Designing a nanobody against a RelE/ParE family toxin

How does a binder hold a surface that is mostly loop and mixes charged groups with nonpolar rings? That is the problem posed by this site on a bacterial RelE/ParE family toxin from a type II toxin-antitoxin system. Burying a ring can pay, but a polar group stripped of water needs a new partner. All structures and outcomes here are computed rather than measured, so they may be mistaken.

The target sequence is: MADRRPNYKVLPLPIVQKWATKKLSTAQLREGIKLVRQLRFYPAVPDLKIERCGDGLKIDIEHSSIGQQGWLRAVFCVDEKSKTIYVVHLFWKKTNAILVADRVLADQRISALKHALTRGQKPWR

The starting nanobody is: QVQLQESGGGLVQAGGSLRLSCAASGSIRDMDFLTWYRQAPGKQREWVATMDFAGNTAYASSVEGRFTLSRDNAKNTVYLQMNSLKPEDTAVYYCNLRRGGRDYWGQGTQVTVSS

This is the structural model for those sequences.
């Protein structure tokens, strides 16, 4: 995909960033950053397995060094007005289907984010 | 299963316009992405344009400003409006739909741009 351009900046919500720095190894964080940098080219990202997830989108991050859980899952949403992709939830993948609790939490954060963005407020609290 | 049918290809003179259609056998409201690719004889298939479920788009630099994606959810169809066509746009155009992690491909439609 050499003929594409970055269109978006990618920002994890502060609560997500805090979780990641607390729970992930340095190697896991580096792999996450590489994936986040690919998301700058959204939607021209056919190599990423992105699927709809409630009011947002999810992606699975395979890494052999992520320990016994094996996979991370991120949920994100796109704000076209600001050209920003917000990562709203990051967690260990347990099954192919997203657990209801994770989907509900992600949807709640997306709703709060959209409300804050409509009012010109910071997307986190 | 989703079946895709491209249409709207044909022969056109340079500077002309064509509108390609990618019609799906089912709803496109639950698609993740719809992508147009093209392949000229003797060349590798190249990315042209992508639309996500919310209507966000991206275009290859070679077509940006000339090609436009749009969709009609009621007809389960995504369109590629191709303006200011050049001979180098000559190719078979393929649509790809990604839905639920699976890729579906049409059989392609020929676009030929004469000088």

Numbering runs sequentially along each chain, without an antibody scheme. Each step mutates the binder and is compared with the working design, the best so far, which at first is the starting nanobody.

With p.Arg98Asn/p.Gly101Asp, the binder is predicted to grip the target far worse. No reliable pose emerges. In CDR3, Arg98 hydrogen-bonds to the backbone of target Pro46 and Leu48, which asparagine may be too short to reach. Asp101 also brings negative charge near target Glu51.

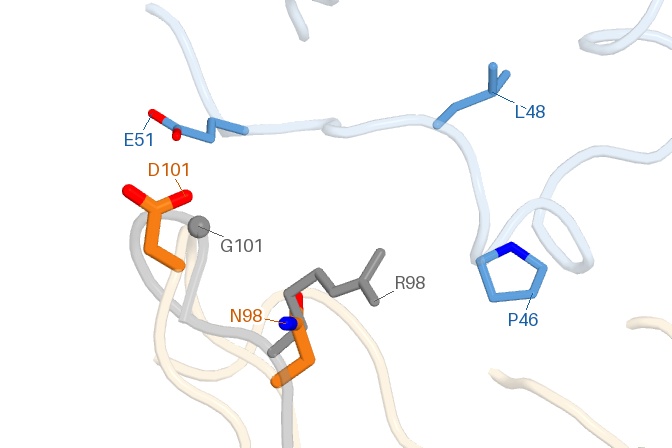
The p.Arg98Asn/p.Gly101Asp mutations near target Pro46, Leu48 and Glu51, with old side chains gray, new ones orange and target residues blue. The close-ups each come from a single predicted structure, whose polar contacts are dashed; the text counts only contacts that most of the models share.

Against the target, p.Phe33Asp/p.Tyr59Phe performs far worse in the prediction. Its placement is uncertain. Phe33 in CDR1 rests against target Tyr42, Pro43 and Ile50, a nonpolar patch that probably suits a carboxylate poorly. Tyr59 in CDR2 only grazes target Asp3.

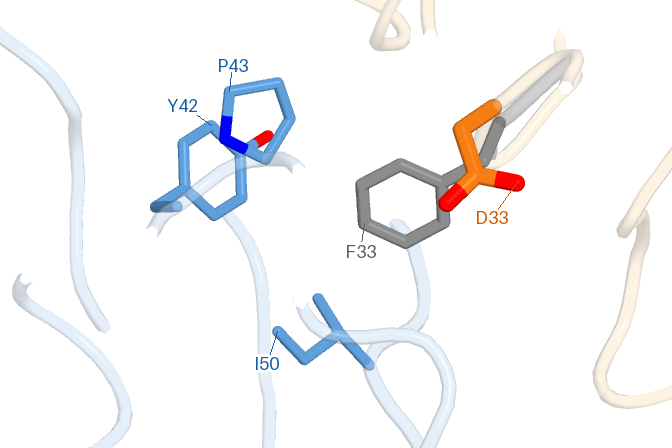
The p.Phe33Asp mutation overlaid on the earlier pose, with target Tyr42, Pro43 and Ile50.

For p.Arg29Ala/p.Arg98Leu, the computed result is a large setback. Again the complex is unresolved. Arg29 in CDR1 bonds to target Arg52 through its backbone, which alanine retains. Leucine cannot make the side-chain hydrogen bonds of Arg98, making it the likelier suspect.

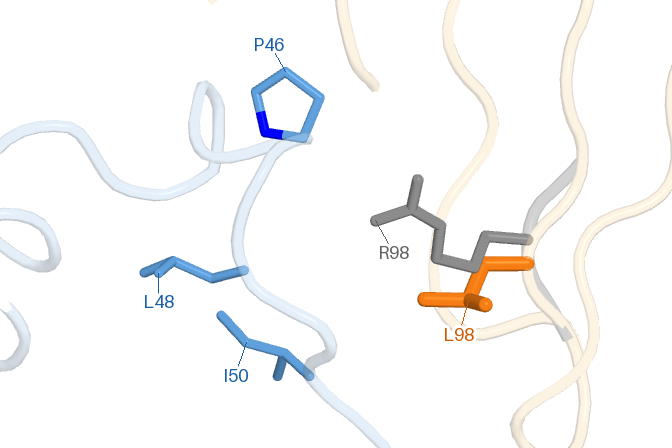
The p.Arg98Leu mutation beside target Pro46, Leu48 and Ile50.

Given p.Asp32His/p.Ala58Met, we expect greatly diminished binding. The variant finds no dependable pose. Asp32 in CDR1 lies against target Glu51 and hydrogen-bonds to the target's Arg52 backbone, while Ala58 in CDR2 meets target Pro43. Either larger side chain could crowd its neighbors.

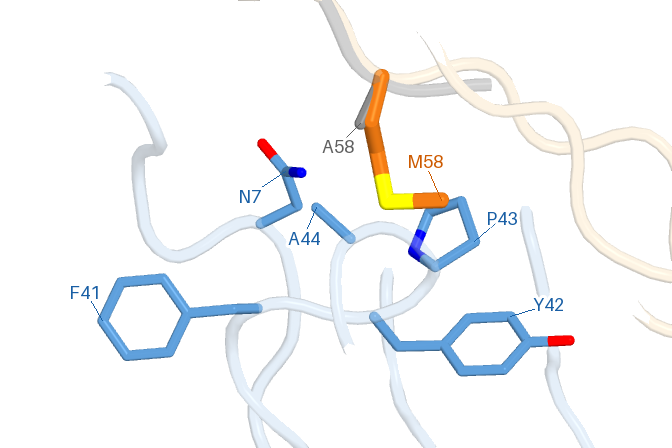
The p.Ala58Met mutation overlaid on the earlier pose, near target Tyr42, Pro43 and Ala44.

With p.Asp52Asn/p.Asn56Thr, the modelled grip is much weaker. No convincing complex forms. In CDR2, Asp52 touches and hydrogen-bonds to target Tyr42, and a neutral amide may be a poorer acceptor for that hydroxyl. Asn56, which brushes target Tyr8, Tyr42, Pro43, Val78 and Glu80, may share the blame.

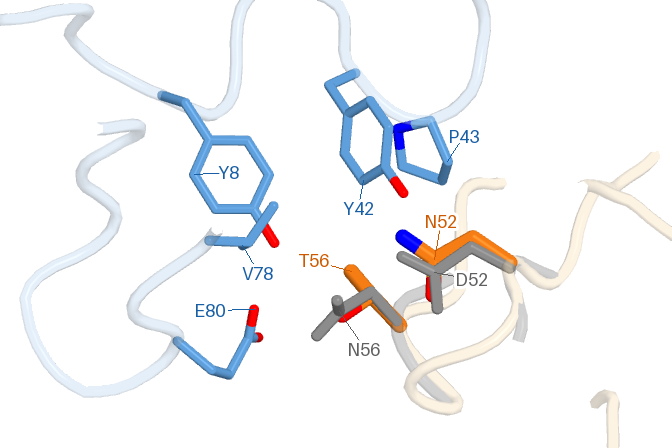
The p.Asp52Asn/p.Asn56Thr mutations overlaid on the earlier pose, near target Tyr42, Pro43 and Glu80.

The p.Phe33Tyr/p.Gly101Asn variant is predicted to perform far below the working design. Tyr33 keeps target Tyr42 and Pro43 but loses Ile50, perhaps because its hydroxyl fits poorly, and Asn101 merely skims target Lys49. Binder Asp32 loses its contacts, Arg98 loses its bond to target Leu48, and binder Glu46 nears the like-charged target Asp3. New contacts with target Asn7 and Arg5 apparently do not compensate.

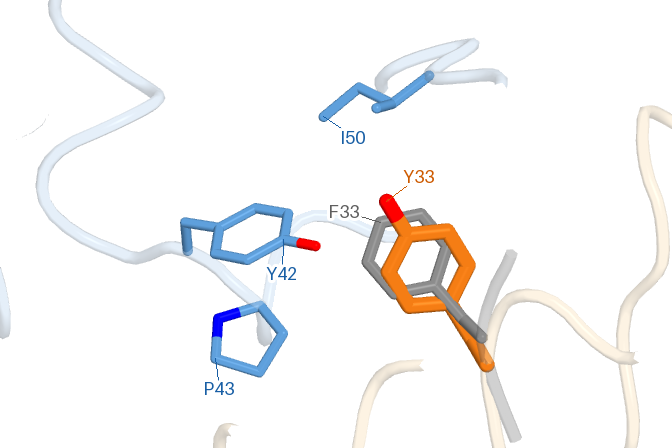
The p.Phe33Tyr mutation with target Tyr42, Pro43 and Ile50.

For p.Asp32Asn/p.Gly100Lys, the predicted change is neutral. Asn32 trades the bond to the target's Arg52 backbone for bonds to its Glu51 and Ile50 backbone, plausibly because an amide can donate as well as accept. In CDR3, Lys100 hardly meets target Glu51, like the glycine before it, though the Gly101 backbone now bonds to that residue. The starting nanobody remains the working design.

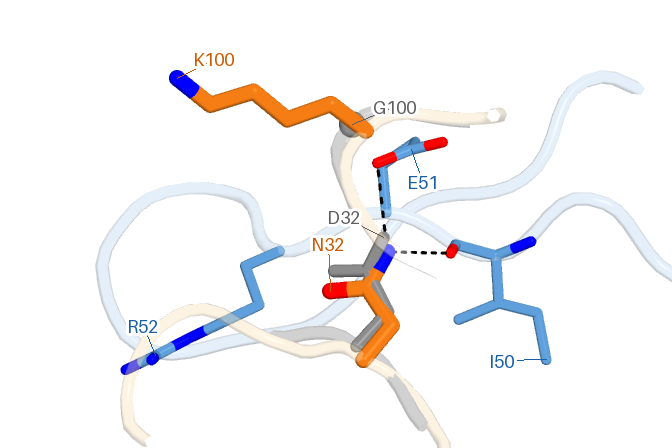
The p.Asp32Asn/p.Gly100Lys mutations near target Ile50, Glu51 and Arg52.

Given p.Ala58His/p.Arg98Pro, expected binding falls sharply. His58 still meets target Pro43, but Pro98 has no hydrogen-bond donor and only brushes target Ile50 and Glu51. The pose shifts: binder Asp32 swaps its contacts for a salt bridge to target Arg52, Tyr37 reaches target Pro46, Trp47 leaves target Met1, and Glu46 approaches target Asp3. A new salt bridge need not mean a better interface.

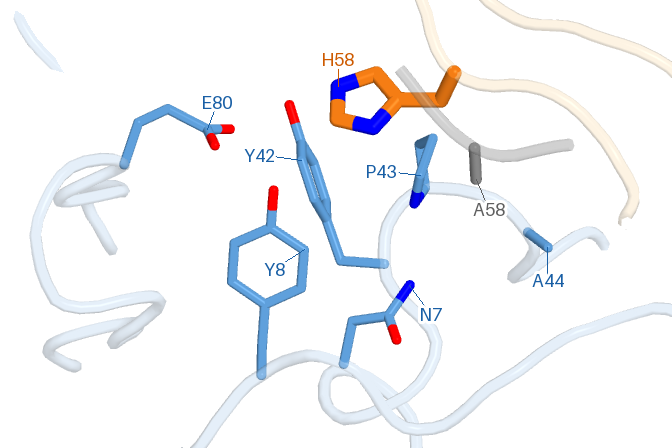
The p.Ala58His mutation near target Tyr42, Pro43 and Ala44.

With p.Asp30Phe/p.Asp32Pro, the binder holds far less well in the model. Its position is unclear. Asp30 in CDR1 has only a glancing contact with target Arg52. Proline at 32 removes a hydrogen-bonding side chain and constrains the backbone, which could distort the loop.

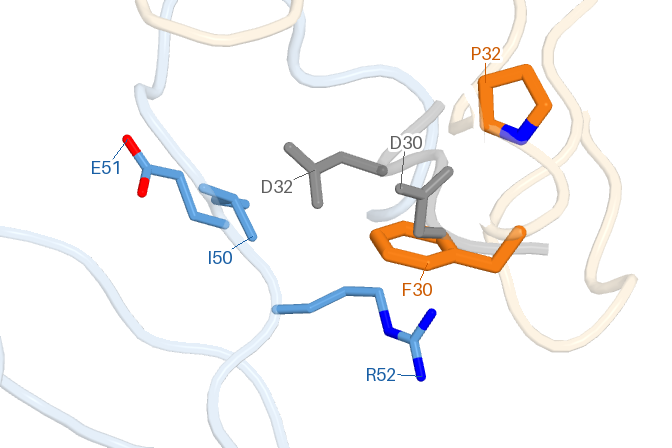
The p.Asp30Phe/p.Asp32Pro mutations overlaid on the earlier pose, with target Ile50, Glu51 and Arg52.

Against the target, p.Phe53Leu/p.Asn56Gly is computed to fare much worse. It yields no trustworthy pose. Phe53 in CDR2 lies against target Arg52 and Leu57, and leucine lacks the flat face that can suit an arginine. Gly56 may also loosen the loop.

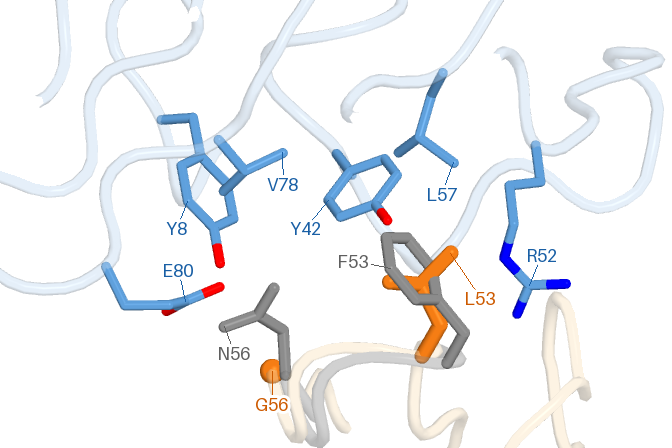
The p.Phe53Leu/p.Asn56Gly mutations near target Arg52, Leu57 and Glu80.

For p.Arg29Ile/p.Asp32Glu, the prediction is an improvement. Ile29 preserves the backbone bond to target Arg52 while removing a positive charge near it. Glu32 keeps the aspartate's contacts and, longer by a methylene, also lies against that arginine. Binder Asn56 now settles against target Glu80. Either mutation could be responsible, and both enter the working design.

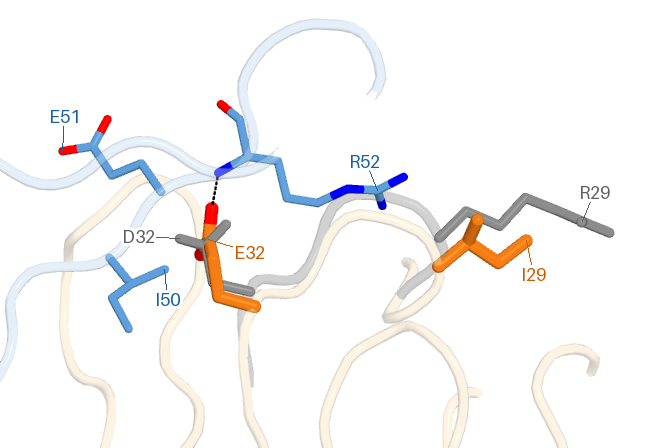
The p.Arg29Ile/p.Asp32Glu mutations with target Ile50, Glu51 and Arg52.

Given p.Glu32Asp/p.Arg98Lys, the expected binding is diminished. Asp32 keeps the bond to the target's Arg52 backbone but no longer rests against its Glu51 and Arg52. Lys98 lacks the arginine's hydrogen bonds and scarcely reaches target Pro46, and binder Asn56 withdraws from target Glu80. With contacts lost at both mutated positions, neither can be singled out.

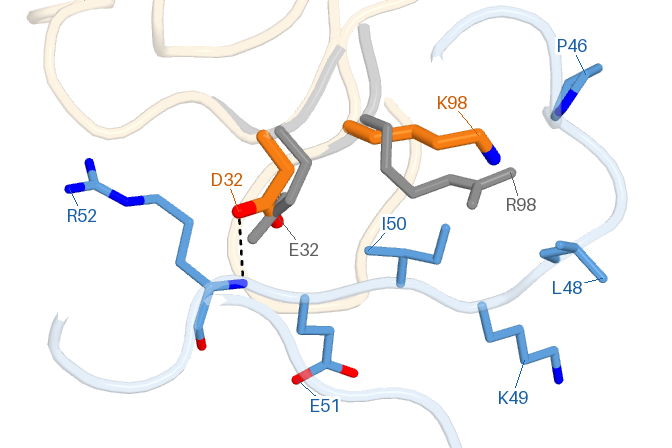
The p.Glu32Asp/p.Arg98Lys mutations near target Pro46, Leu48, Glu51 and Arg52.

With p.Thr50Met/p.Gly101Lys, the predicted grip is far poorer. The pose cannot be settled. Thr50 in CDR2 sits against target Pro43, where methionine may be too long. Gly101 skims target Lys49 and Glu51, so a lysine there could meet either charge, and it also sacrifices glycine's flexibility.

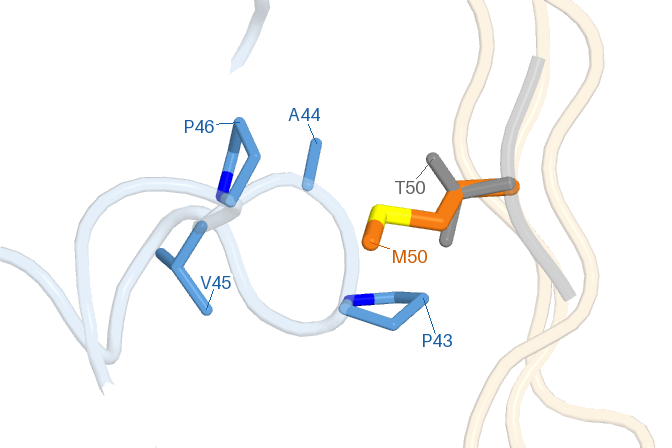
The p.Thr50Met mutation beside target Pro43, Ala44, Val45 and Pro46.

The p.Ile29Gln/p.Asp52Met variant performs far worse than the working design in the model. No credible complex appears. Glutamine could in principle keep the backbone bond of Ile29, whereas methionine is a poor substitute for Asp52 as a hydrogen-bond partner of target Tyr42. Suspicion falls mainly on position 52.

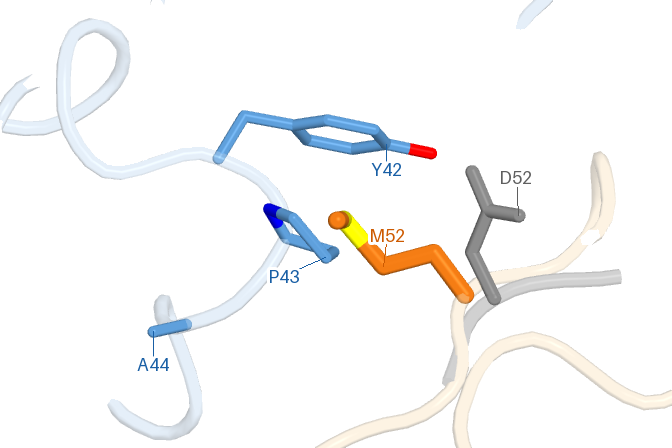
The p.Asp52Met mutation overlaid on the earlier pose, with target Tyr42, Pro43 and Ala44.

For p.Phe33Val/p.Phe53Asp, the modelled outcome is a severe setback. Placement is again unreliable. Valine is probably too small to span target Tyr42, Pro43 and Ile50. Asp53 offers target Arg52 an opposite charge but gives up the ring that covers target Leu57.

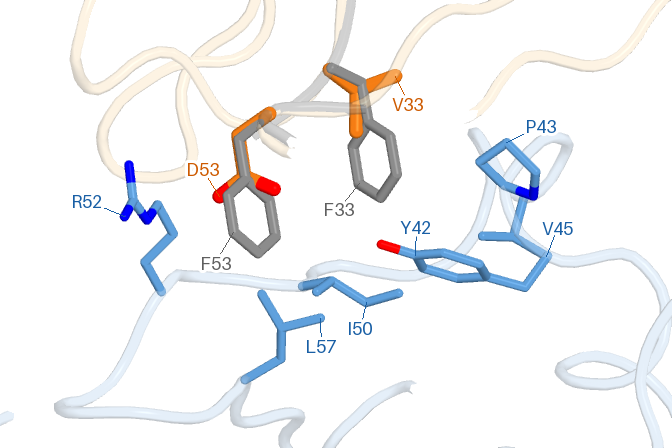
The p.Phe33Val/p.Phe53Asp mutations overlaid on the earlier pose, near target Tyr42, Pro43, Ile50, Arg52 and Leu57.

Given p.Asp30Asn/p.Arg98Lys, we expect improved binding. Asn30, like the aspartate, only grazes target Arg52. Lys98 gives up the bonds to the target's Pro46 and Leu48 backbone and rests against Pro46 instead. These contacts do not readily explain the gain. Lysine appeared earlier in a losing pair, so its companions, here Asn30 and Glu32, seem to matter. Both mutations are kept.

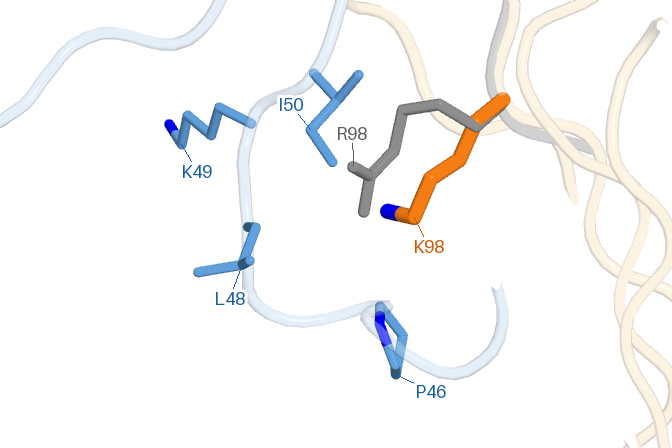
The p.Arg98Lys mutation with target Pro46, Leu48, Lys49 and Ile50.

The best design overall carries p.Arg29Ile/p.Asp30Asn/p.Asp32Glu/p.Arg98Lys. It is predicted to bind better than the start, with moderate confidence in the interface.

Its sequence is: QVQLQESGGGLVQAGGSLRLSCAASGSIINMEFLTWYRQAPGKQREWVATMDFAGNTAYASSVEGRFTLSRDNAKNTVYLQMNSLKPEDTAVYYCNLKRGGRDYWGQGTQVTVSS

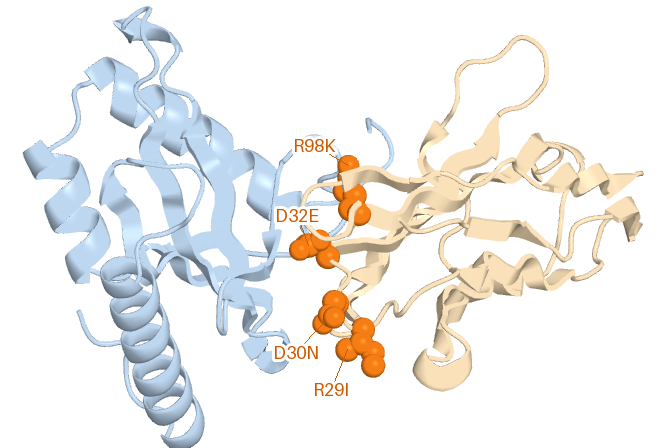
The whole final complex, with the target pale blue, the binder pale orange and side chains that differ from the start as orange spheres.

What does this target want? Since every step pairs mutations, preferences at single positions remain inferences. Around target Tyr42, Pro43 and Ile50, the predictions favor phenylalanine at binder position 33, an aspartate acceptor at 52, and compact residues at 50 and 58. Along target Glu51, Arg52 and Leu57, they favor the reach of glutamate at 32, an aromatic ring at 53, and a backbone bond from 29, which needs no arginine. Near target Pro46, they favor a long, positive side chain at 98, and near target Glu80 they retain binder Asn56.

The framework, never mutated, also carries the modelled interface. Binder Trp47 lies against target Met1, Arg4 and Ala44, Ala60 through Ser62 hold target Asp3, and Glu64 forms a salt bridge with target Arg5. The predictions argue against replacing either phenylalanine, adding bulk beside target Pro43, placing proline at 32 or 98, removing the charge at 52 or 98, and substituting Gly101.